# Designing an antibody Fv against an archaeal ferredoxin subunit

The target is the ferredoxin subunit of a non-heme iron oxygenase from a Candidatus Bathyarchaeota archaeon, possibly just one domain of the protein.

Target sequence: MDAGVSLESGLIRVADTSEIAVGKTKKVTAGDIEVLVANVDGNFYALDSLCTHYGGDLSEGKLEGNILTCPIHGAKFDVTNGNVVSPPTEPLDRPEIENLPTYPLKIENHGIFIKIL

Starting antibody Fv, heavy and light chains: VH: EVQLQESGPSLVKPSQTLSLTCSVTGDSVKRGFMSWIRKFPGNKLEYMGYIGRKDKTYYHPSLKSRISITRDTSKNQYYLQLNSVTTEDTATYYCARGILYYWGQGTSVTVSS VL: DIVLTQSPATLSVTPGDSVSLSCRASQSVSNLLHWYQQKSHESPRLLIKYASTLNSGIPSRFSGSGSGTDFTLSINSVETEDFGMYFCQQPYYSPMTFGGGTKLEIK

In silico complex, binder last:
Amino acid sequence: MDAGVSLESGLIRVADTSEIAVGKTKKVTAGDIEVLVANVDGNFYALDSLCTHYGGDLSEGKLEGNILTCPIHGAKFDVTNGNVVSPPTEPLDRPEIENLPTYPLKIENHGIFIKIL
Amino acid sequence: EVQLQESGPSLVKPSQTLSLTCSVTGDSVKRGFMSWIRKFPGNKLEYMGYIGRKDKTYYHPSLKSRISITRDTSKNQYYLQLNSVTTEDTATYYCARGILYYWGQGTSVTVSS
Amino acid sequence: DIVLTQSPATLSVTPGDSVSLSCRASQSVSNLLHWYQQKSHESPRLLIKYASTLNSGIPSRFSGSGSGTDFTLSINSVETEDFGMYFCQQPYYSPMTFGGGTKLEIK
Repeated sequence: MDAGVSLESGLIRVADTSEIAVGKTKKVTAGDIEVLVANVDGNFYALDSLCTHYGGDLSEGKLEGNILTCPIHGAKFDVTNGNVVSPPTEPLDRPEIENLPTYPLKIENHGIFIKIL
Repeated sequence: EVQLQESGPSLVKPSQTLSLTCSVTGDSVKRGFMSWIRKFPGNKLEYMGYIGRKDKTYYHPSLKSRISITRDTSKNQYYLQLNSVTTEDTATYYCARGILYYWGQGTSVTVSS
Repeated sequence: DIVLTQSPATLSVTPGDSVSLSCRASQSVSNLLHWYQQKSHESPRLLIKYASTLNSGIPSRFSGSGSGTDFTLSINSVETEDFGMYFCQQPYYSPMTFGGGTKLEIK
């Protein structure tokens, strides 16, 4: 008799781990939204694909270690938790920025699964 | 595939309020960053403003006193309201996503008595 | 506001010609300059992003160059479907602004 293992609901398979090399990101569709998946040293993280400053596409940004730089105004985020690490460098007249929303992620049999809340 | 579609009246009388809807498929409006842009006769484009996350809005200074951008996440829609229109507000109006990565087809609005 | 000045206002060419369109910014926008095509009765279509990066699905006859204040869109061997309006746009400073456009028309 199984120990009551429940199937986890709300998970959407978005990619295979082989599709995203170490140090790379990929924009994926999870249900009805675009999500960014980052591979940091073999660990995968899921975040909103749009920068919280001006809505720039973070899949076009630069990932260096765990730090993702938005291609528009250079805001930097820690992809492991979504926190802002550095504010945008320009324009100075509109500096507002928020932490990047993150999504729960599970790896199963080389599949990347994301829970959309 | 992200798709946007504008809808609303094609004719509005001076001094009235112009109200337009942007319907979105293939993405969720709860993520914000929906912009409105208009193209005047003569092909001049004007960025009108946008709504960001948590309904924070940013408007072009020349429009700030009469523009409102809102959203309804249950309908996956964004809205433009422009008060006190004049014939100079005659334009084709577009909604756009992100920093203008995706554009709607546009809707032509004439302001005339 | 950042003024983007496009020149020429109109460019008349024969299919097969190669052309260059200019966009000059009133102050530096770094490489943050995008190019759009708009054909009659259609929505604008993103061609080039970040001054020189070709957008997905755009034919390789389109290319972009420049940085700072001076930018160029080049079309190698114009095709009949290329006629229409071309706009530059900067997302670097608020508010975002567009150039006045260049009309590419058949000679």

The target site consists mostly of loops, including Leu50 to Gly56, Pro71 to His73 and much of Thr89 to Tyr103, along with Asp32 to Glu34, Asp48 and the helical Glu60. Numbering is sequential along each chain and follows no antibody convention. All structures and outcomes here reflect how a prediction model sees the interface, and none is a laboratory measurement. Each trial is compared with the parent, the best design up to that point.

Trial 1. Light-chain p.Ser94Met, in CDR-L3, ranks about level with the parent. Serine hydrogen-bonds to target Tyr54, whereas methionine packs against it. Trading a polar contact for a nonpolar one appears to be an even exchange, and the starting design remains the parent.

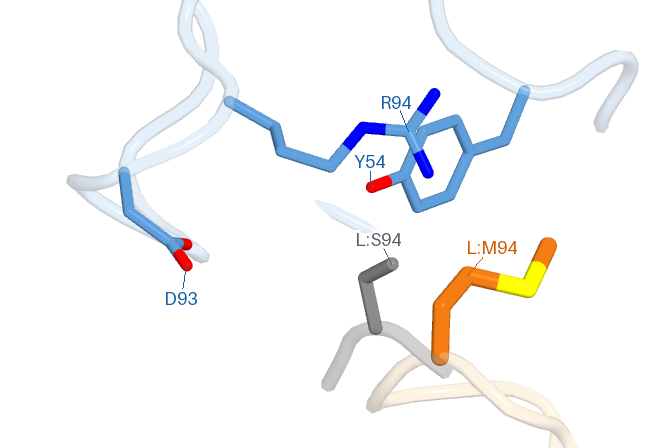
Light-chain p.Ser94Met near target Tyr54, Asp93 and Arg94, with the old side chain gray, the new one orange and target residues blue. These views use one predicted model apiece and draw its polar contacts as dashes; the description keeps to bonds found in a majority of the models.

Trial 2. Heavy-chain p.Gly98Phe, in CDR-H3, leaves the ranking essentially unchanged. Glycine only grazes target Gly55, while the phenylalanine ring reaches target Leu50. There seems to be room for a large side chain but little reward for filling it, so glycine stays.

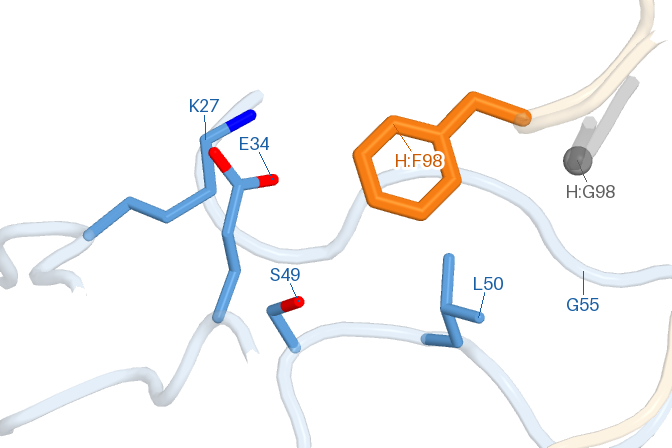
Heavy-chain p.Gly98Phe with target Glu34, Ser49, Leu50 and Gly55.

Trial 3. With heavy-chain p.Ile99Lys, also in CDR-H3, the design ranks far worse. Isoleucine rests against target Tyr54, Gly56 and Ile72. Lysine still packs on Tyr54 and hydrogen-bonds to its backbone, but gives up the other contacts. Placing a charge in this largely nonpolar spot probably costs more than the hydrogen bond repays, and isoleucine is retained.

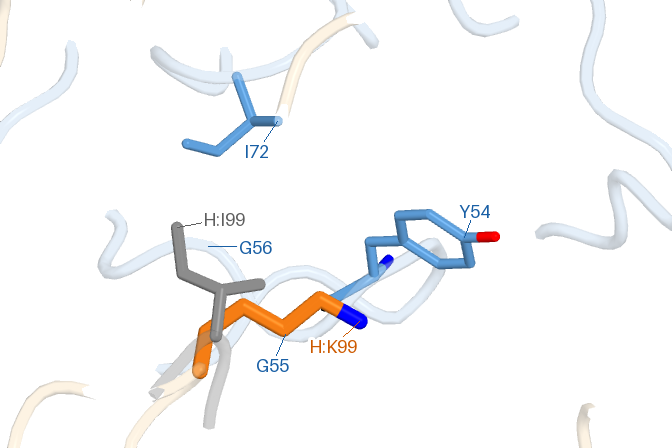
Heavy-chain p.Ile99Lys with target Tyr54, Gly55, Gly56 and Ile72.

Trial 4. Heavy-chain p.Phe33Ile, in CDR-H1, ranks far worse and is discarded. The parent's ring lies along the target loop from Leu50 to Gly55, and with isoleucine the model can no longer place the antibody confidently. Hydrophobicity alone seems insufficient: a smaller, branched side chain presumably cannot cover the loop as a flat ring does.

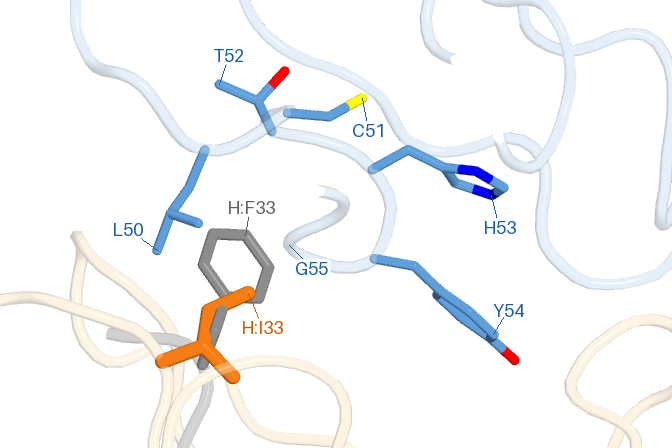
Heavy-chain p.Phe33Ile, laid onto the parent's pose, with target Leu50 to Gly55.

Trial 5. Heavy-chain p.Asp27Leu in CDR-H1 and light-chain p.Ser94Phe in CDR-L3 together rank better. Heavy-chain Asp27 makes a backbone hydrogen bond with target Asp32, but holds its negative charge near target Glu34. Leucine removes that likely repulsion and packs against target Ile33 and Glu34. Light-chain Phe94 replaces the serine's hydrogen bond with packing on target Tyr54 and Arg94. Either substitution could account for the gain, since neither is tested alone. Both pass into the new parent.

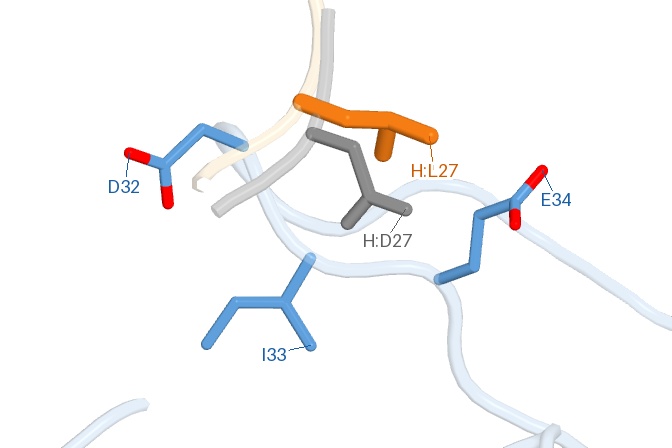
Heavy-chain p.Asp27Leu with target Asp32, Ile33 and Glu34.

Trial 6. Light-chain p.Tyr93Arg, in CDR-L3, ranks much as the parent does. Tyrosine only brushes target Tyr54 and Glu90, and arginine makes equally faint contact with Tyr54 and Pro91. The added positive charge finds no acidic partner, which may explain the indifference. Tyrosine is kept.

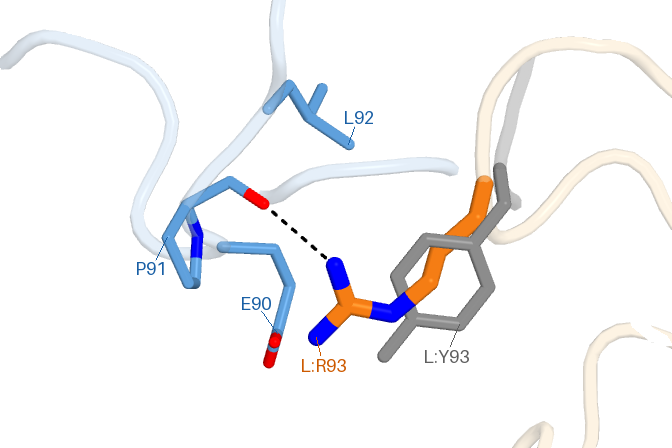
Light-chain p.Tyr93Arg with target Glu90, Pro91 and Leu92.

Trial 7. Heavy-chain p.Tyr58Phe, in CDR-H2, makes no clear difference to the ranking. Both rings pack against target Arg94, and phenylalanine also touches target Pro95. The hydroxyl appears dispensable in this parent, which goes forward unaltered.

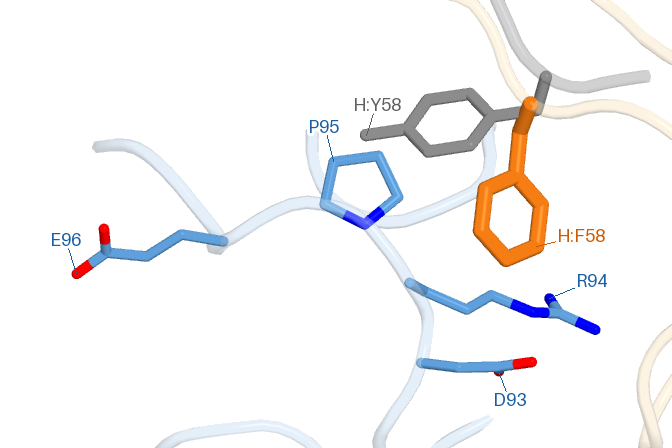
Heavy-chain p.Tyr58Phe with target Asp93, Arg94, Pro95 and Glu96.

Trial 8. Combining light-chain p.Tyr50Asp in CDR-L2 with light-chain p.Tyr93Glu in CDR-L3 gives a design that ranks far worse. In the parent, light-chain Tyr50 hydrogen-bonds to target Glu60 and packs against it and Pro71, while light-chain Tyr93 lies loosely near target Glu90. The variant has no reliably predicted binding position. Removing a well-engaged ring and bringing acids toward target glutamates are plausible causes, but the two substitutions cannot be judged separately. Neither is kept.

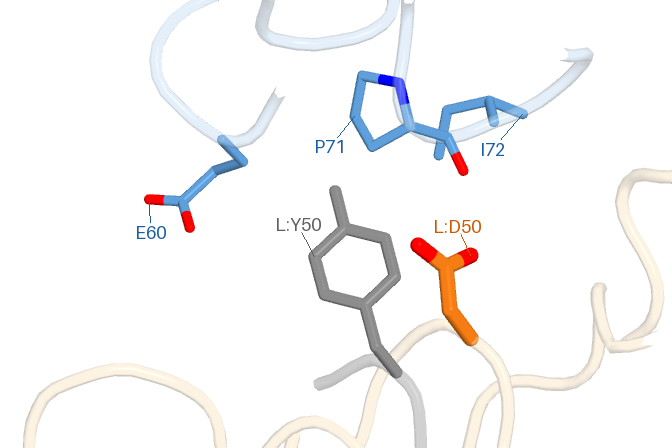
Light-chain p.Tyr50Asp with target Glu60, Pro71 and Ile72.

Trial 9. Heavy-chain p.Ile99Phe ranks on a par with the parent. The ring covers the same target residues as isoleucine: Tyr54, Gly55, Gly56 and Ile72. Taken with trial 3, this suggests that the position needs nonpolar bulk but tolerates different shapes. Isoleucine stays.

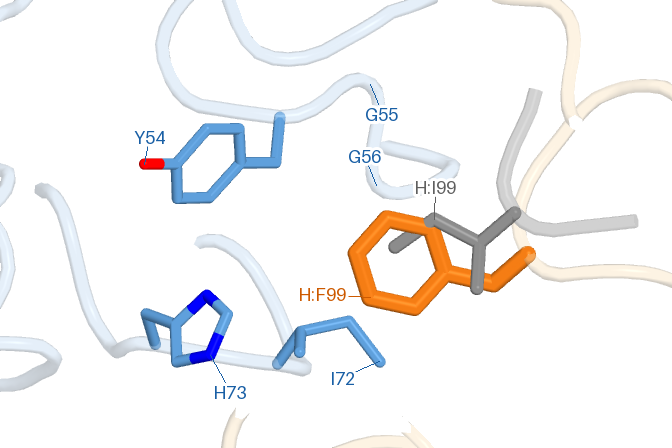
Heavy-chain p.Ile99Phe with target Tyr54, Gly55, Gly56, Ile72 and His73.

Trial 10. Heavy-chain p.Lys56Arg, in CDR-H2, ranks better. Lysine forms a salt bridge with target Glu96 in the starting design, but has no persistent contact in the current parent. Arginine packs against Glu96 and forms a salt bridge with target Glu98. Its longer reach and broad guanidinium group probably engage this acidic loop more steadily. This variant becomes the parent.

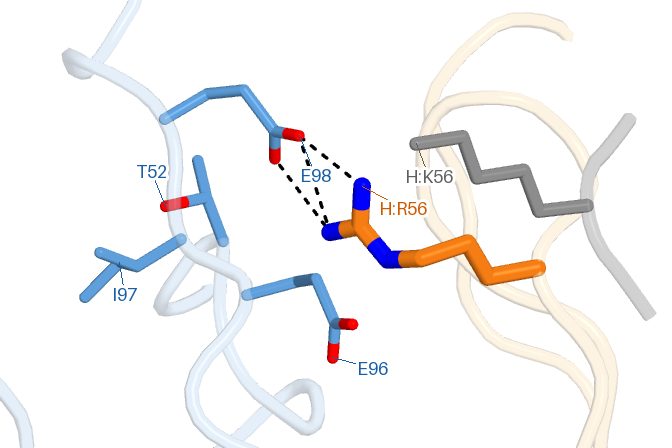
Heavy-chain p.Lys56Arg with target Thr52, Glu96, Ile97 and Glu98.

Trial 11. The light-chain framework substitution p.Lys49Tyr ranks far worse. Tyrosine packs against target Glu60, as lysine does, but offers a neutral hydrogen bond in place of a salt bridge. Nearby, heavy-chain Ile99 loses its packing on target Tyr54, and heavy-chain Tyr101 its hydrogen bond to the backbone of target Asp57. Charge pairing at Glu60 appears important, though the bulkier ring may also disturb CDR-H3. Lysine is retained.

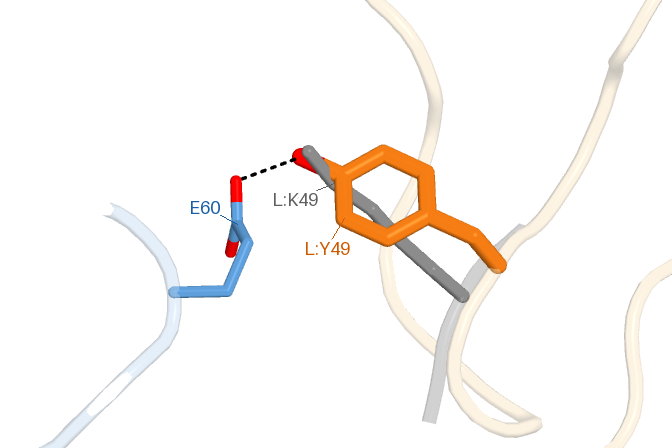
Light-chain p.Lys49Tyr with target Glu60.

Trial 12. Heavy-chain p.Ser28Gln, in CDR-H1, ranks neither better nor worse. Glutamine preserves the backbone hydrogen bond and packing with target Asp32, adding a further hydrogen bond to it and contact with target Ile33. The contacts do not explain why these additions bring no benefit. Serine remains.

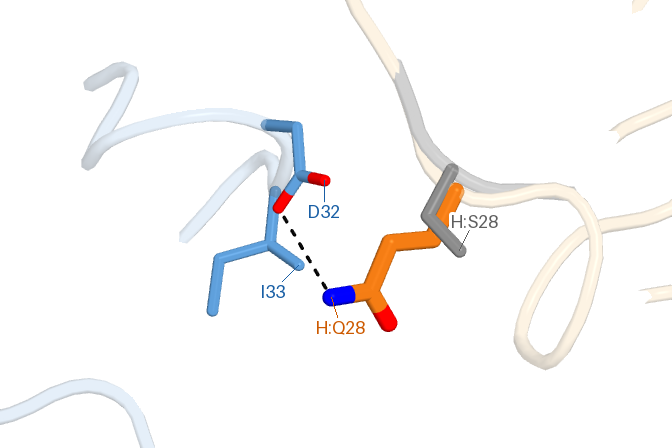
Heavy-chain p.Ser28Gln with target Asp32 and Ile33.

Trial 13. When heavy-chain p.Arg56Thr is introduced, the design ranks worse. The short, neutral threonine loses hold of target Glu96 and Glu98, and heavy-chain Arg31 also loses its salt bridge with target Asp48. Since lysine likewise ranks below arginine, the position seems to call for arginine's reach and shape along with its charge. Arginine stays.

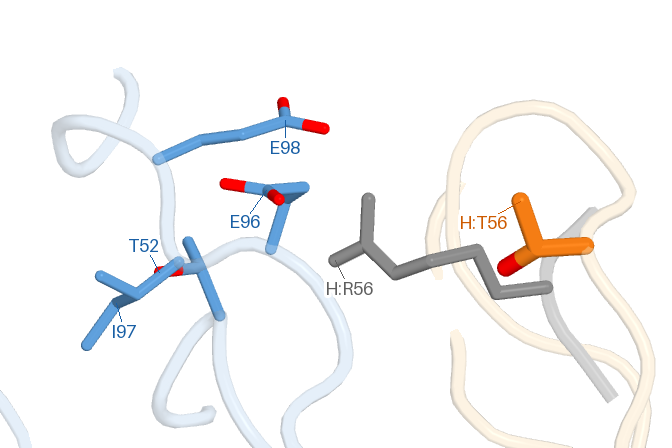
Heavy-chain p.Arg56Thr with target Thr52, Glu96, Ile97 and Glu98.

Trial 14. Light-chain p.Met96Asp, in CDR-L3, ranks better and is carried forward. Methionine simply packs against target Tyr54, whereas aspartate both packs and hydrogen-bonds with it. A carboxylate is a good acceptor for a tyrosine hydroxyl, which may explain why an acid suits this spot on an otherwise acidic surface. Other shifts could contribute: heavy-chain Tyr58 gains a hydrogen bond to target Glu96, and heavy-chain Tyr101 moves from target Asp57 to Glu60. Light-chain Phe94, meanwhile, stops packing on target Tyr54.

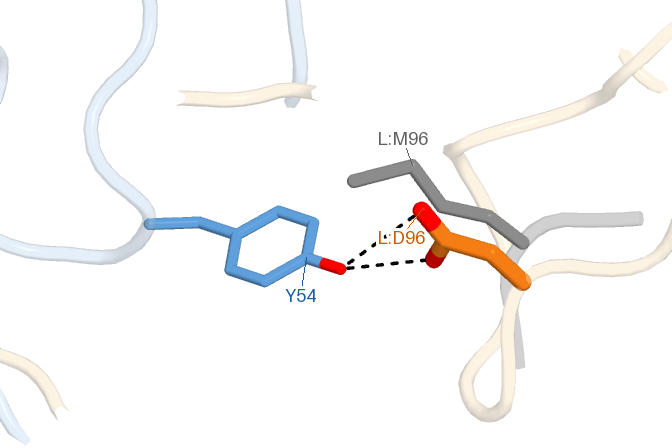
Light-chain p.Met96Asp with target Tyr54.

Trial 15. Heavy-chain p.Tyr58Gln ranks worse and is not adopted. Tyrosine now packs against target Arg94 and hydrogen-bonds to target Glu96. Glutamine still touches Arg94, but bonds to the backbone of target Asp93 instead. Because phenylalanine is tolerated in trial 7, the missing ring is a likely cause, although the hydroxyl may matter more in this parent.

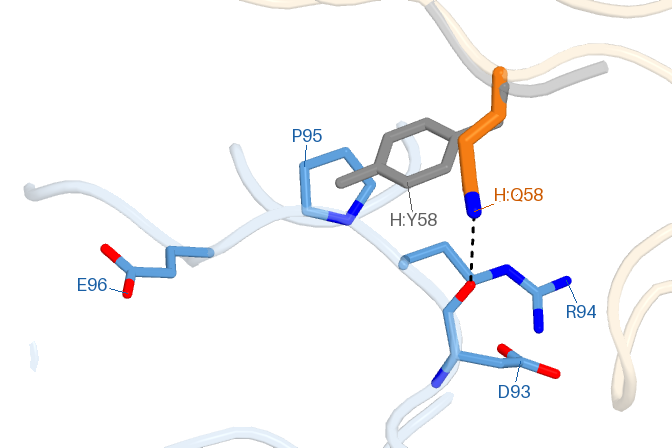
Heavy-chain p.Tyr58Gln with target Asp93, Arg94, Pro95 and Glu96.

The best design overall comes from trial 14 and carries heavy-chain p.Asp27Leu and p.Lys56Arg with light-chain p.Ser94Phe and p.Met96Asp. It ranks far better than the starting design, and its interface is predicted with confidence.

Final sequences: VH: EVQLQESGPSLVKPSQTLSLTCSVTGLSVKRGFMSWIRKFPGNKLEYMGYIGRKDRTYYHPSLKSRISITRDTSKNQYYLQLNSVTTEDTATYYCARGILYYWGQGTSVTVSS VL: DIVLTQSPATLSVTPGDSVSLSCRASQSVSNLLHWYQQKSHESPRLLIKYASTLNSGIPSRFSGSGSGTDFTLSINSVETEDFGMYFCQQPYYFPDTFGGGTKLEIK

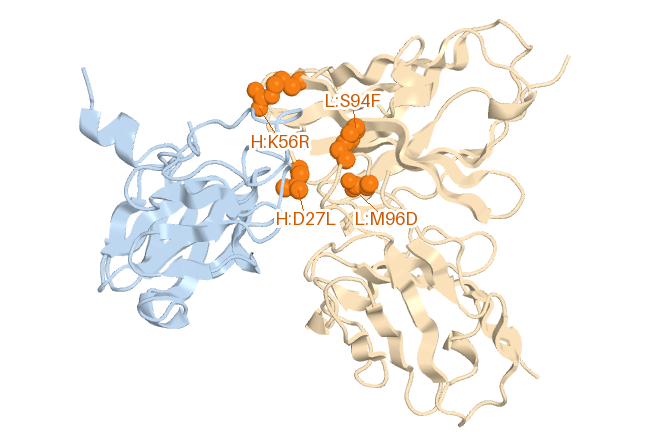
The whole final complex, with the target pale blue, the antibody pale orange and the side chains that differ from the start as orange spheres.

The predictions favor a binder that surrounds target Tyr54 and its loop with a flat ring at heavy-chain 33, a nonpolar side chain at heavy-chain 99 and a hydrogen-bonding aspartate at light-chain 96. Around this core, they favor positive charges that reach the target's glutamates: light-chain Lys49 for Glu60 and heavy-chain Arg56 for Glu98. An aromatic residue at heavy-chain 58 suits target Arg94. Heavy-chain Leu27 and light-chain Phe94 are supported only as a pair, as is keeping the tyrosines at light-chain 50 and 93 rather than making both acidic.

Bigger side chains at heavy-chain 28 and 98 add contacts without predicted benefit. The changes to avoid are lysine at heavy-chain 99, loss of the rings at heavy-chain 33 and 58, neutral replacements for the two glutamate-pairing residues and, probably, acids placed beside the target's own.